# Shaping a nanobody against a phage helix-turn-helix protein

The starting design is a nanobody that sits mostly against the strands of a helix-turn-helix DNA binding domain protein from unclassified Caudoviricetes. All structures and binding effects here come from computation, not measurement.

Target: MSTALHLAIEDQDYLDGQWKTLNRERHMNDASEETLKVALRQIFQRESDSASKDTVQVRSVVLDATGSLVTAHNRTAKQRTLWYIGEE

Starting design: EVQLQESGGGLVQAGGSLRLSCAASGRTFSIPEMGWFRQAPGKEREFVAEIYSGDGSTYYADSVKGRFTISRDNAKNTVYLQMNSLKPEDTAVYYCAALVILRGPKDYWGQGTQVTVSS

Predicted structure:
Amino acid sequence: MSTALHLAIEDQDYLDGQWKTLNRERHMNDASEETLKVALRQIFQRESDSASKDTVQVRSVVLDATGSLVTAHNRTAKQRTLWYIGEE
Amino acid sequence: EVQLQESGGGLVQAGGSLRLSCAASGRTFSIPEMGWFRQAPGKEREFVAEIYSGDGSTYYADSVKGRFTISRDNAKNTVYLQMNSLKPEDTAVYYCAALVILRGPKDYWGQGTQVTVSS
């Protein structure tokens, strides 16, 4: 049986020369990989539509066999949010 | 896991140029972002430049924009930082950084390479 999956959301600050996790949430527990990839594409579109392009860089990566990642990086605030497929 | 090794640092006069390299080894197919940070004595390590593995897009700190260029050789899993028009204020230890996604995202850091710009 495959590993149980969820949508992970991680908020981070850049402090003391490192990215430090402030908050981590799990959503859509036990969803299929394909359902989670759809969610990540929707998050990418939503975040890209709402981002101030001068201050927030929104990126999406679909990595072969290893996972998918959406990032929103506010460089002025030294903060970023990561959305990814988490495993149990 | 991923290991990062910087090279190319050294002493250079103001107005000069240096090219830094960072070679990634290990499970390198899972590195969506690579970049450079720098740390001057008594200061926090600060962002310099990054390059995104997907479309190759780049972003630079305002203090280096127009003078530094980040690039990536996908075949070698190596990123470069071309530093032109160097100023004494660029003196720092330069660190390669990679955001890796294997079992969740994690940042990896190299050991650093010293860049010293004399006036």

Numbering runs sequentially along each chain, and residues are the binder's unless labelled as the target's. E33 in CDR1 forms a salt bridge with target R59, E50 in CDR2 with target R59 and R75, and D107 in CDR3 with target R80. P32, Y52 and Y59 pack nearby, while I101 and P105 in CDR3 cover target L63, L69, L82 and Y84. Framework F37 and W109 rest on target Y14.

Each step mutates the parent, the best design so far. Mutations carry forward only if predicted binding improves.

## 1. F29Y/Y59F

For F29Y/Y59F, the computed binding call is weakened relative to the parent. Position 29 makes no steady contact either way. In CDR2, F59 keeps target Q57 but trades target R75 for R59, so the lost hydroxyl may help place the ring.

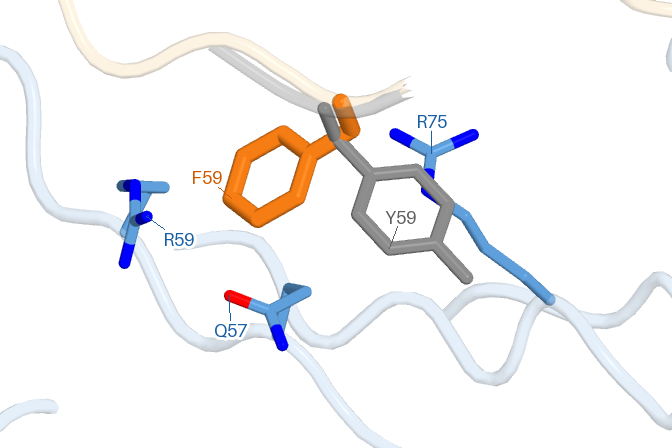
Y59F beside target Q57, R59 and R75, with the old side chain gray, the new orange and target residues blue. Only one of the repeated predictions is pictured each time, with dashes for its possible hydrogen bonds; a bond that most other predictions lack is treated as absent in the text.

## 2. P32I/P105Y

In a word, the prediction for P32I/P105Y is worse. P32 lay against target V61, and P105 against target L82 and Y84. Larger, more flexible residues may fit poorly, though the variant cannot be placed reliably.

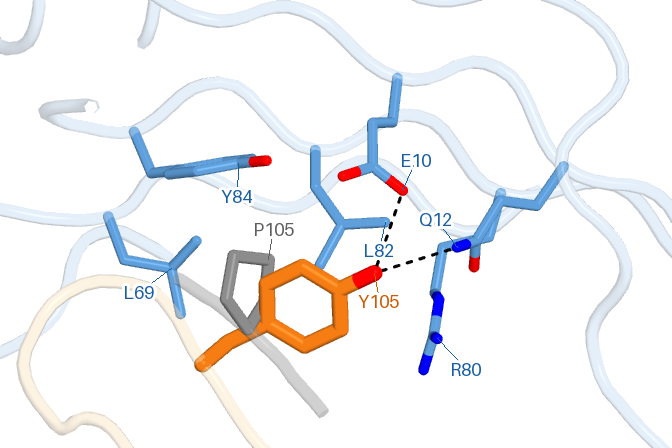
P105Y near target L69, L82 and Y84.

## 3. Y59D/P105Y

As a result of Y59D/P105Y, predicted affinity is lost. Aspartate might attract target R75, but it removes the ring that packed there, while tyrosine again replaces the compact proline. The new contacts are uncertain.

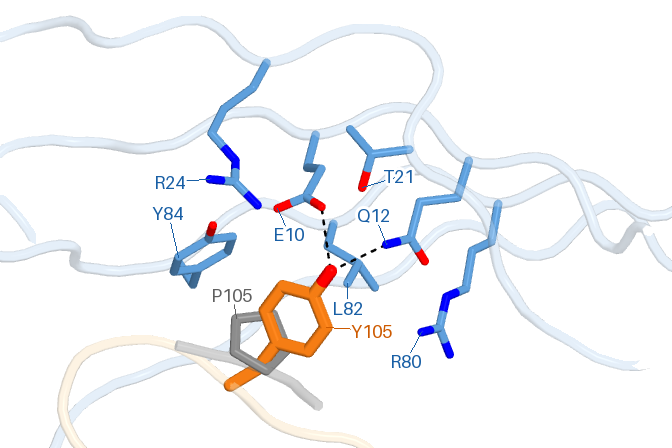
P105Y with target R80, L82 and Y84.

## 4. S30N/Y59D/P105V/D107M

If S30N/Y59D/P105V/D107M goes ahead, the parent is expected to be by far the better binder. Methionine cannot keep D107's salt bridge to target R80. That is a plausible cost, but no dependable structure separates it from the other changes.

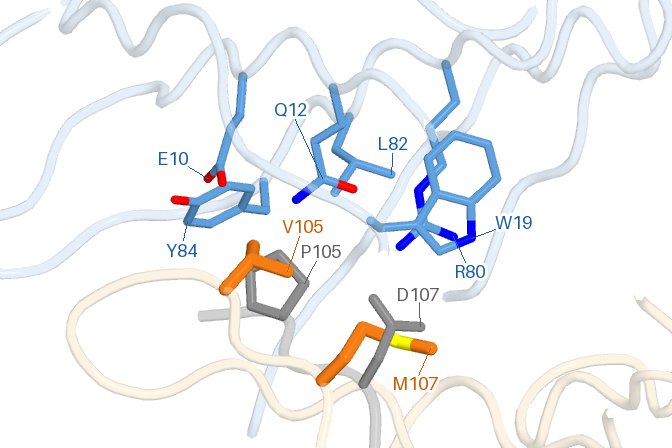
P105V/D107M near target R80, L82 and Y84.

## 5. Y52I/Y59T

Y52I/Y59T draws a computed call of weakened binding. Y52 packed on target R59, S60 and V61 and hydrogen-bonded to that serine's backbone; I52 holds no steady contact. T59 only grazes target R75. E33 gains a hydrogen bond to target T71, apparently too little to offset the lost CDR2 packing.

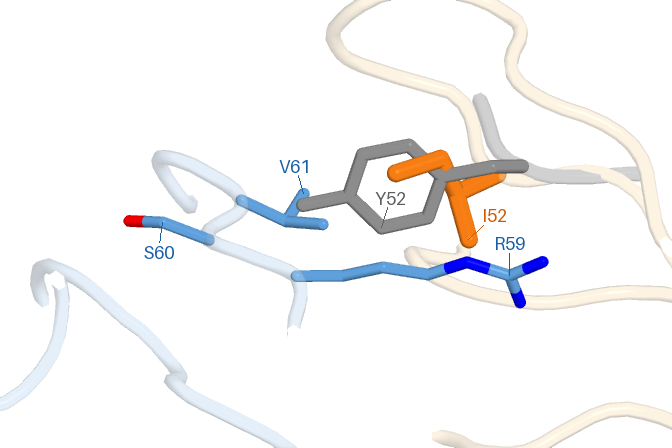
Y52I beside target R59, S60 and V61.

## 6. F29Y/Y52M/I101R/P105G

Summed up briefly, F29Y/Y52M/I101R/P105G is predicted to be far worse. Its placement is unresolved. Arginine brings charge where I101 met target L63 and L69, and glycine removes P105's ring, so CDR3 may lose its hydrophobic fit.

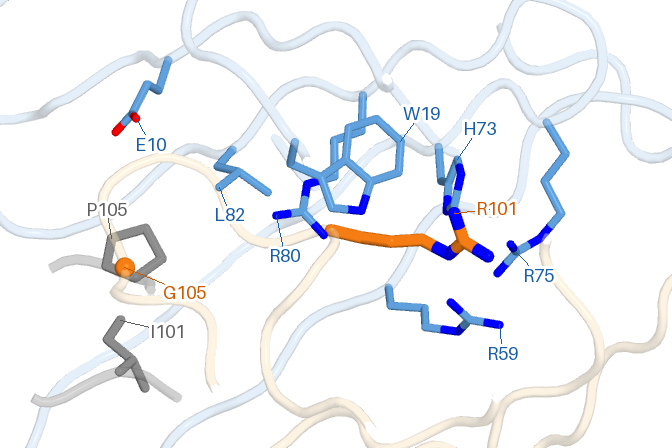
I101R/P105G laid onto the parent's pose, with target W19, R80 and L82.

## 7. P32Y/E33A

With P32Y/E33A, modelled affinity falls sharply. Alanine removes the charge that paired with target R59, and tyrosine adds bulk where proline met target V61. Either could unsettle CDR1, but no trustworthy arrangement emerges.

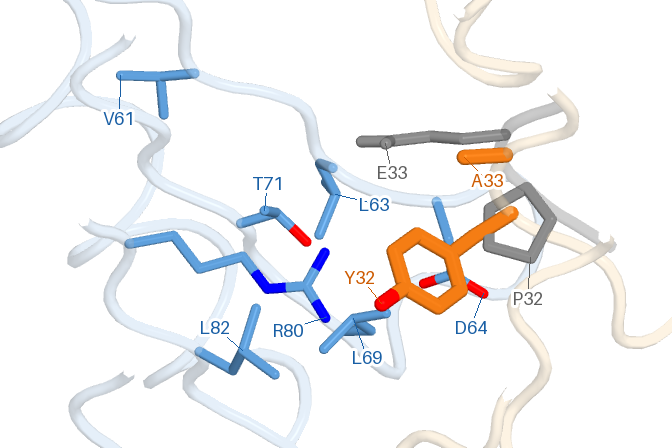
P32Y/E33A near target V61, D64 and T71.

## 8. E50D/Y59R/P105R/D107E

Making E50D/Y59R/P105R/D107E is expected to leave the parent much the better binder. Both acids keep their charge but change their reach, and the added arginines may be repelled by target R59, R75 and R80. The geometry is too uncertain to confirm this.

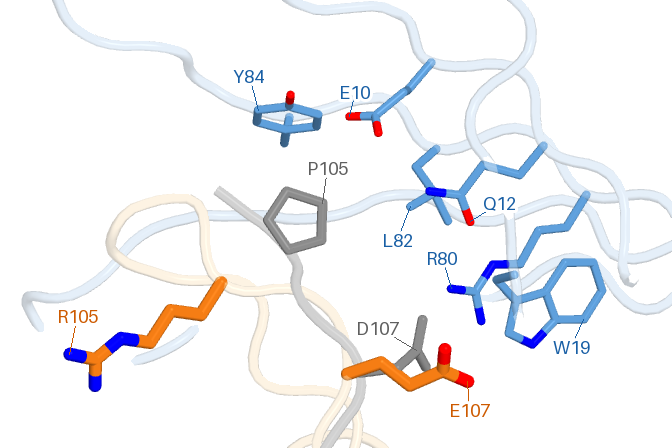
P105R/D107E laid onto the parent's pose, with target R80, L82 and Y84.

## 9. F29S/E33S

For F29S/E33S, the prediction is weakened binding, with no settled pose. F29 had no steady partner, so the more obvious suspect is the loss of E33's salt bridge to target R59.

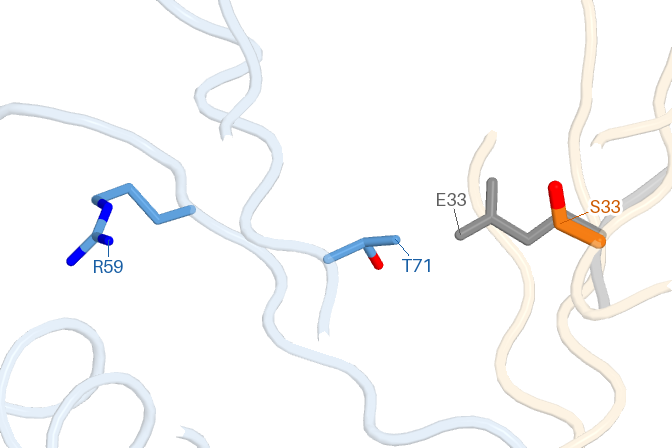
E33S beside target R59 and T71.

## 10. F29S/E33A/Y52F/D107Y

The short verdict on F29S/E33A/Y52F/D107Y is far worse predicted binding. It removes the acids facing target R59 and R80, along with the hydroxyl of Y52, which bonded to target S60. These polar losses may add up, though the new interface is undetermined.

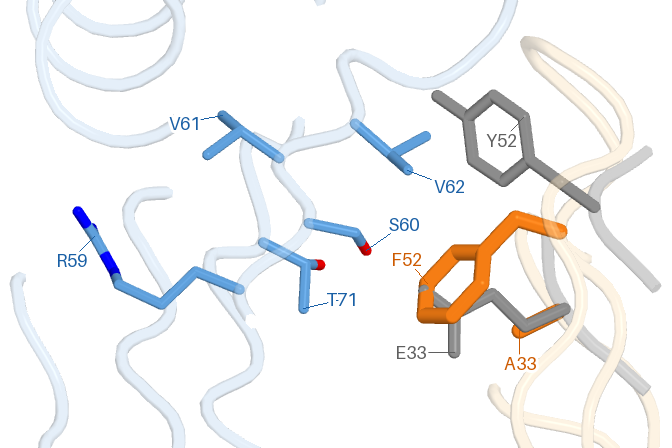
Y52F/E33A near target R59, S60 and T71.

## 11. Y52Q/I101F

As a result of Y52Q/I101F, predicted affinity is gained, and this variant becomes the parent. Q52 gives up the tyrosine's packing but hydrogen-bonds to target S60 and rests on target V62. Where I101 met target L63 and L69, F101 meets target S68, L69 and Y84, a patch that plausibly suits a broad aromatic ring. E33 also gains a hydrogen bond to target T71. Neither mutation can take sole credit.

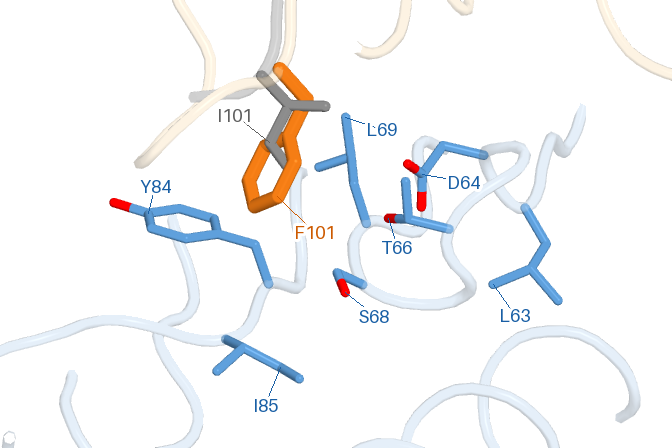
I101F among target L63, S68, L69 and Y84.

## 12. P32R/D107S

If P32R/D107S goes ahead, the new parent is expected to remain far ahead. P32 now packs on target D64, and D107 touches target W19 while pairing with target R80. Arginine might attract that target aspartate, but serine forfeits the salt bridge, and no reliable pose shows any compensation.

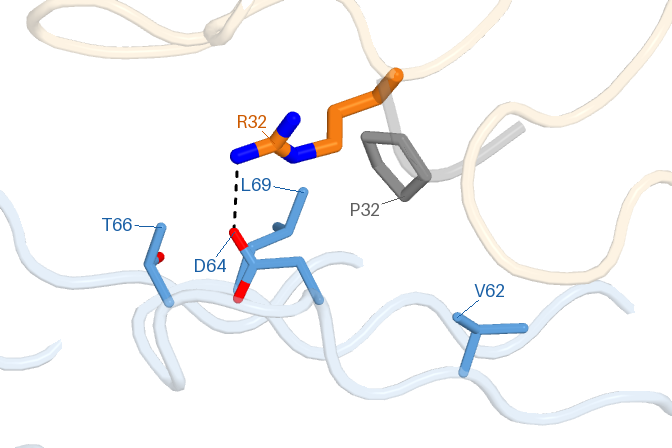
P32R near target V62, D64 and T66.

## 13. E33R/Y59H/R103L/D107P

The computed call on E33R/Y59H/R103L/D107P is greatly weakened binding, with unclear contacts. R103 only brushed target I85 and E87. Likelier costs are reversing the charge of E33, bonded to target T71, and removing the acid opposite target R80.

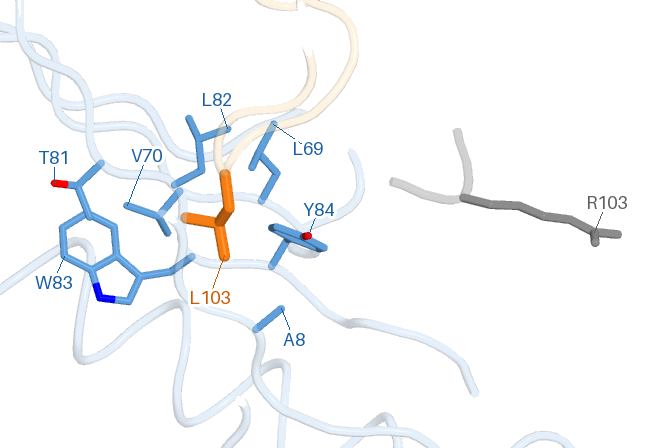
R103L laid onto the parent's pose, with target L69, L82 and Y84.

## 14. S30D/P32M/P105K/D107P

Put briefly, S30D/P32M/P105K/D107P is modelled as much worse. S30 hydrogen-bonded to target D64, which an aspartate could repel. Lysine brings charge to P105's hydrophobic site, and proline cannot form the salt bridge to target R80. Without a convincing structure, these remain inferences.

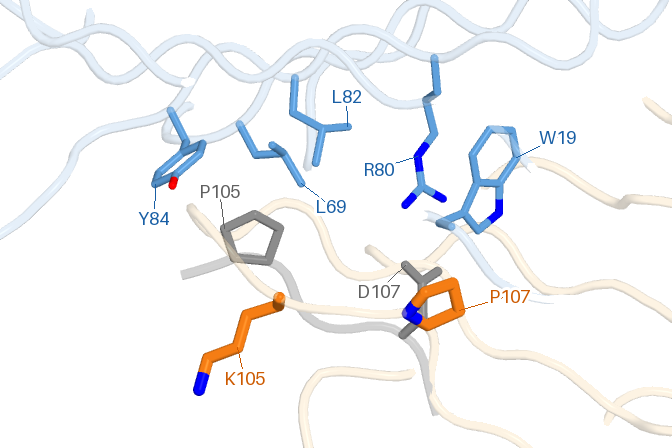
P105K/D107P laid onto the parent's pose, with target L69, R80, L82 and Y84.

## 15. F29S/Q52L/L102Y/R103H

Through F29S/Q52L/L102Y/R103H, predicted affinity rises greatly, and all four mutations carry forward. Whereas R103 only grazed the target, H103 packs on target E87 and hydrogen-bonds to it, perhaps because a compact ring sits more steadily than a long arginine. S29 lightly touches target T66, and position 102 still has no steady partner. L52 loses the hydrogen bond to target S60 and keeps only faint contacts. The contacts thus only partly explain so large a gain.

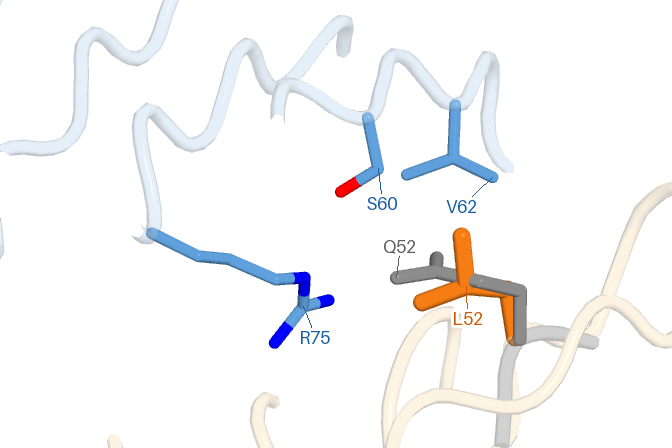
Q52L beside target S60, V62 and R75.

## 16. P32I/H103F/P105S/D107E

If P32I/H103F/P105S/D107E is made, the parent is predicted to bind far better. Phenylalanine cannot reproduce histidine's hydrogen bond to target E87, and serine offers little to target L69, L82 and Y84. Where the variant sits is unclear.

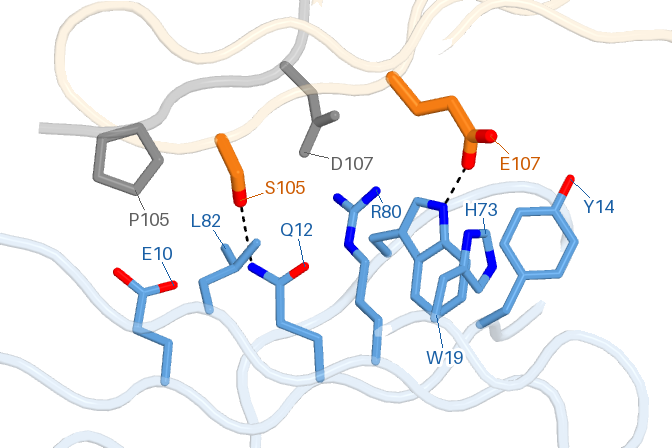
P105S/D107E near target W19, R80 and L82.

## 17. E33L/L99I/H103N/G104S

For E33L/L99I/H103N/G104S, the modelled call is much weaker binding, with no firm placement. L99 and G104 only skimmed the target, although they may shape CDR3. The other mutations replace the hydrogen-bond partners of target T71 and E87, a possible cause.

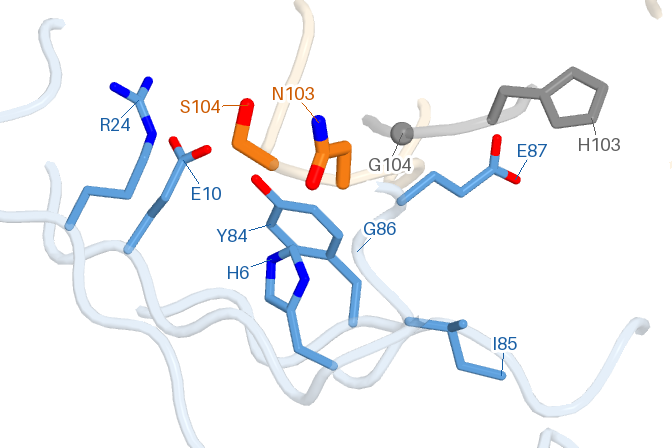
H103N/G104S laid onto the parent's pose, with target Y84, I85 and E87.

## 18. E33G/Y59L

In short, E33G/Y59L is predicted to be far worse. Glycine loses E33's hydrogen bond to target T71. Y59 spanned target V58, S60 and R75, whereas leucine reaches only the arginine. S30 also stops packing on target D64, suggesting that the disturbance spreads along CDR1.

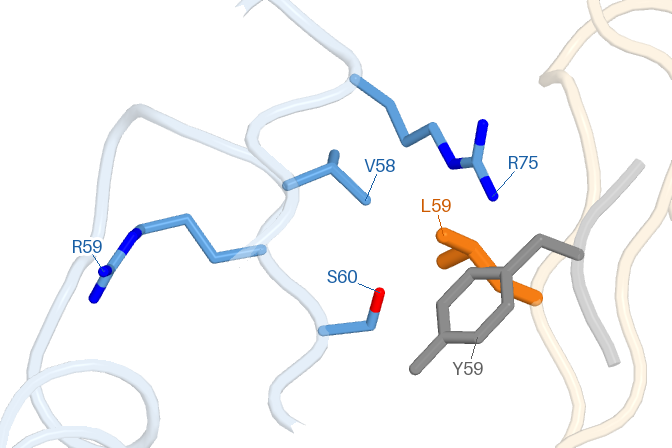
Y59L beside target V58, S60 and R75.

## What this target wants from a binder

The best design comes from step 15. It carries F29S/Y52L/I101F/L102Y/R103H and is predicted to bind far better than the start, with a confidently modelled interface.

Final design: EVQLQESGGGLVQAGGSLRLSCAASGRTSSIPEMGWFRQAPGKEREFVAEILSGDGSTYYADSVKGRFTISRDNAKNTVYLQMNSLKPEDTAVYYCAALVFYHGPKDYWGQGTQVTVSS

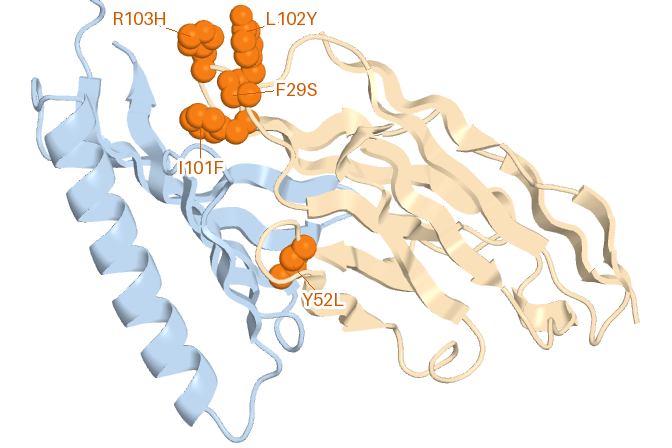
The final complex, with the target pale blue, the binder pale orange and side chains that differ from the start as orange spheres.

The predictions favor hydrophobic packing edged by polar contacts. In CDR3, aromatic F101 and compact P105 share target L69 and Y84, while H103 offers a hydrogen-bonding ring to target E87. P32 fits against target V62 and D64, Y59 spreads over target V58, S60 and R75, and framework F37 covers target Y14. Around them, acidic E50 and D107 pair with target R75 and R80 respectively, E33 bonds to target T71, and small, polar S30 to target D64.

The predictions disfavor replacing P32, E33, Y59, P105 or D107. Every variant that does so fares worse, although none isolates a single position. They also argue against adding positive charge at the hydrophobic patch or near the target's arginines. Positions 29, 52 and 102 make little or no final contact and appear to leave more room for choice.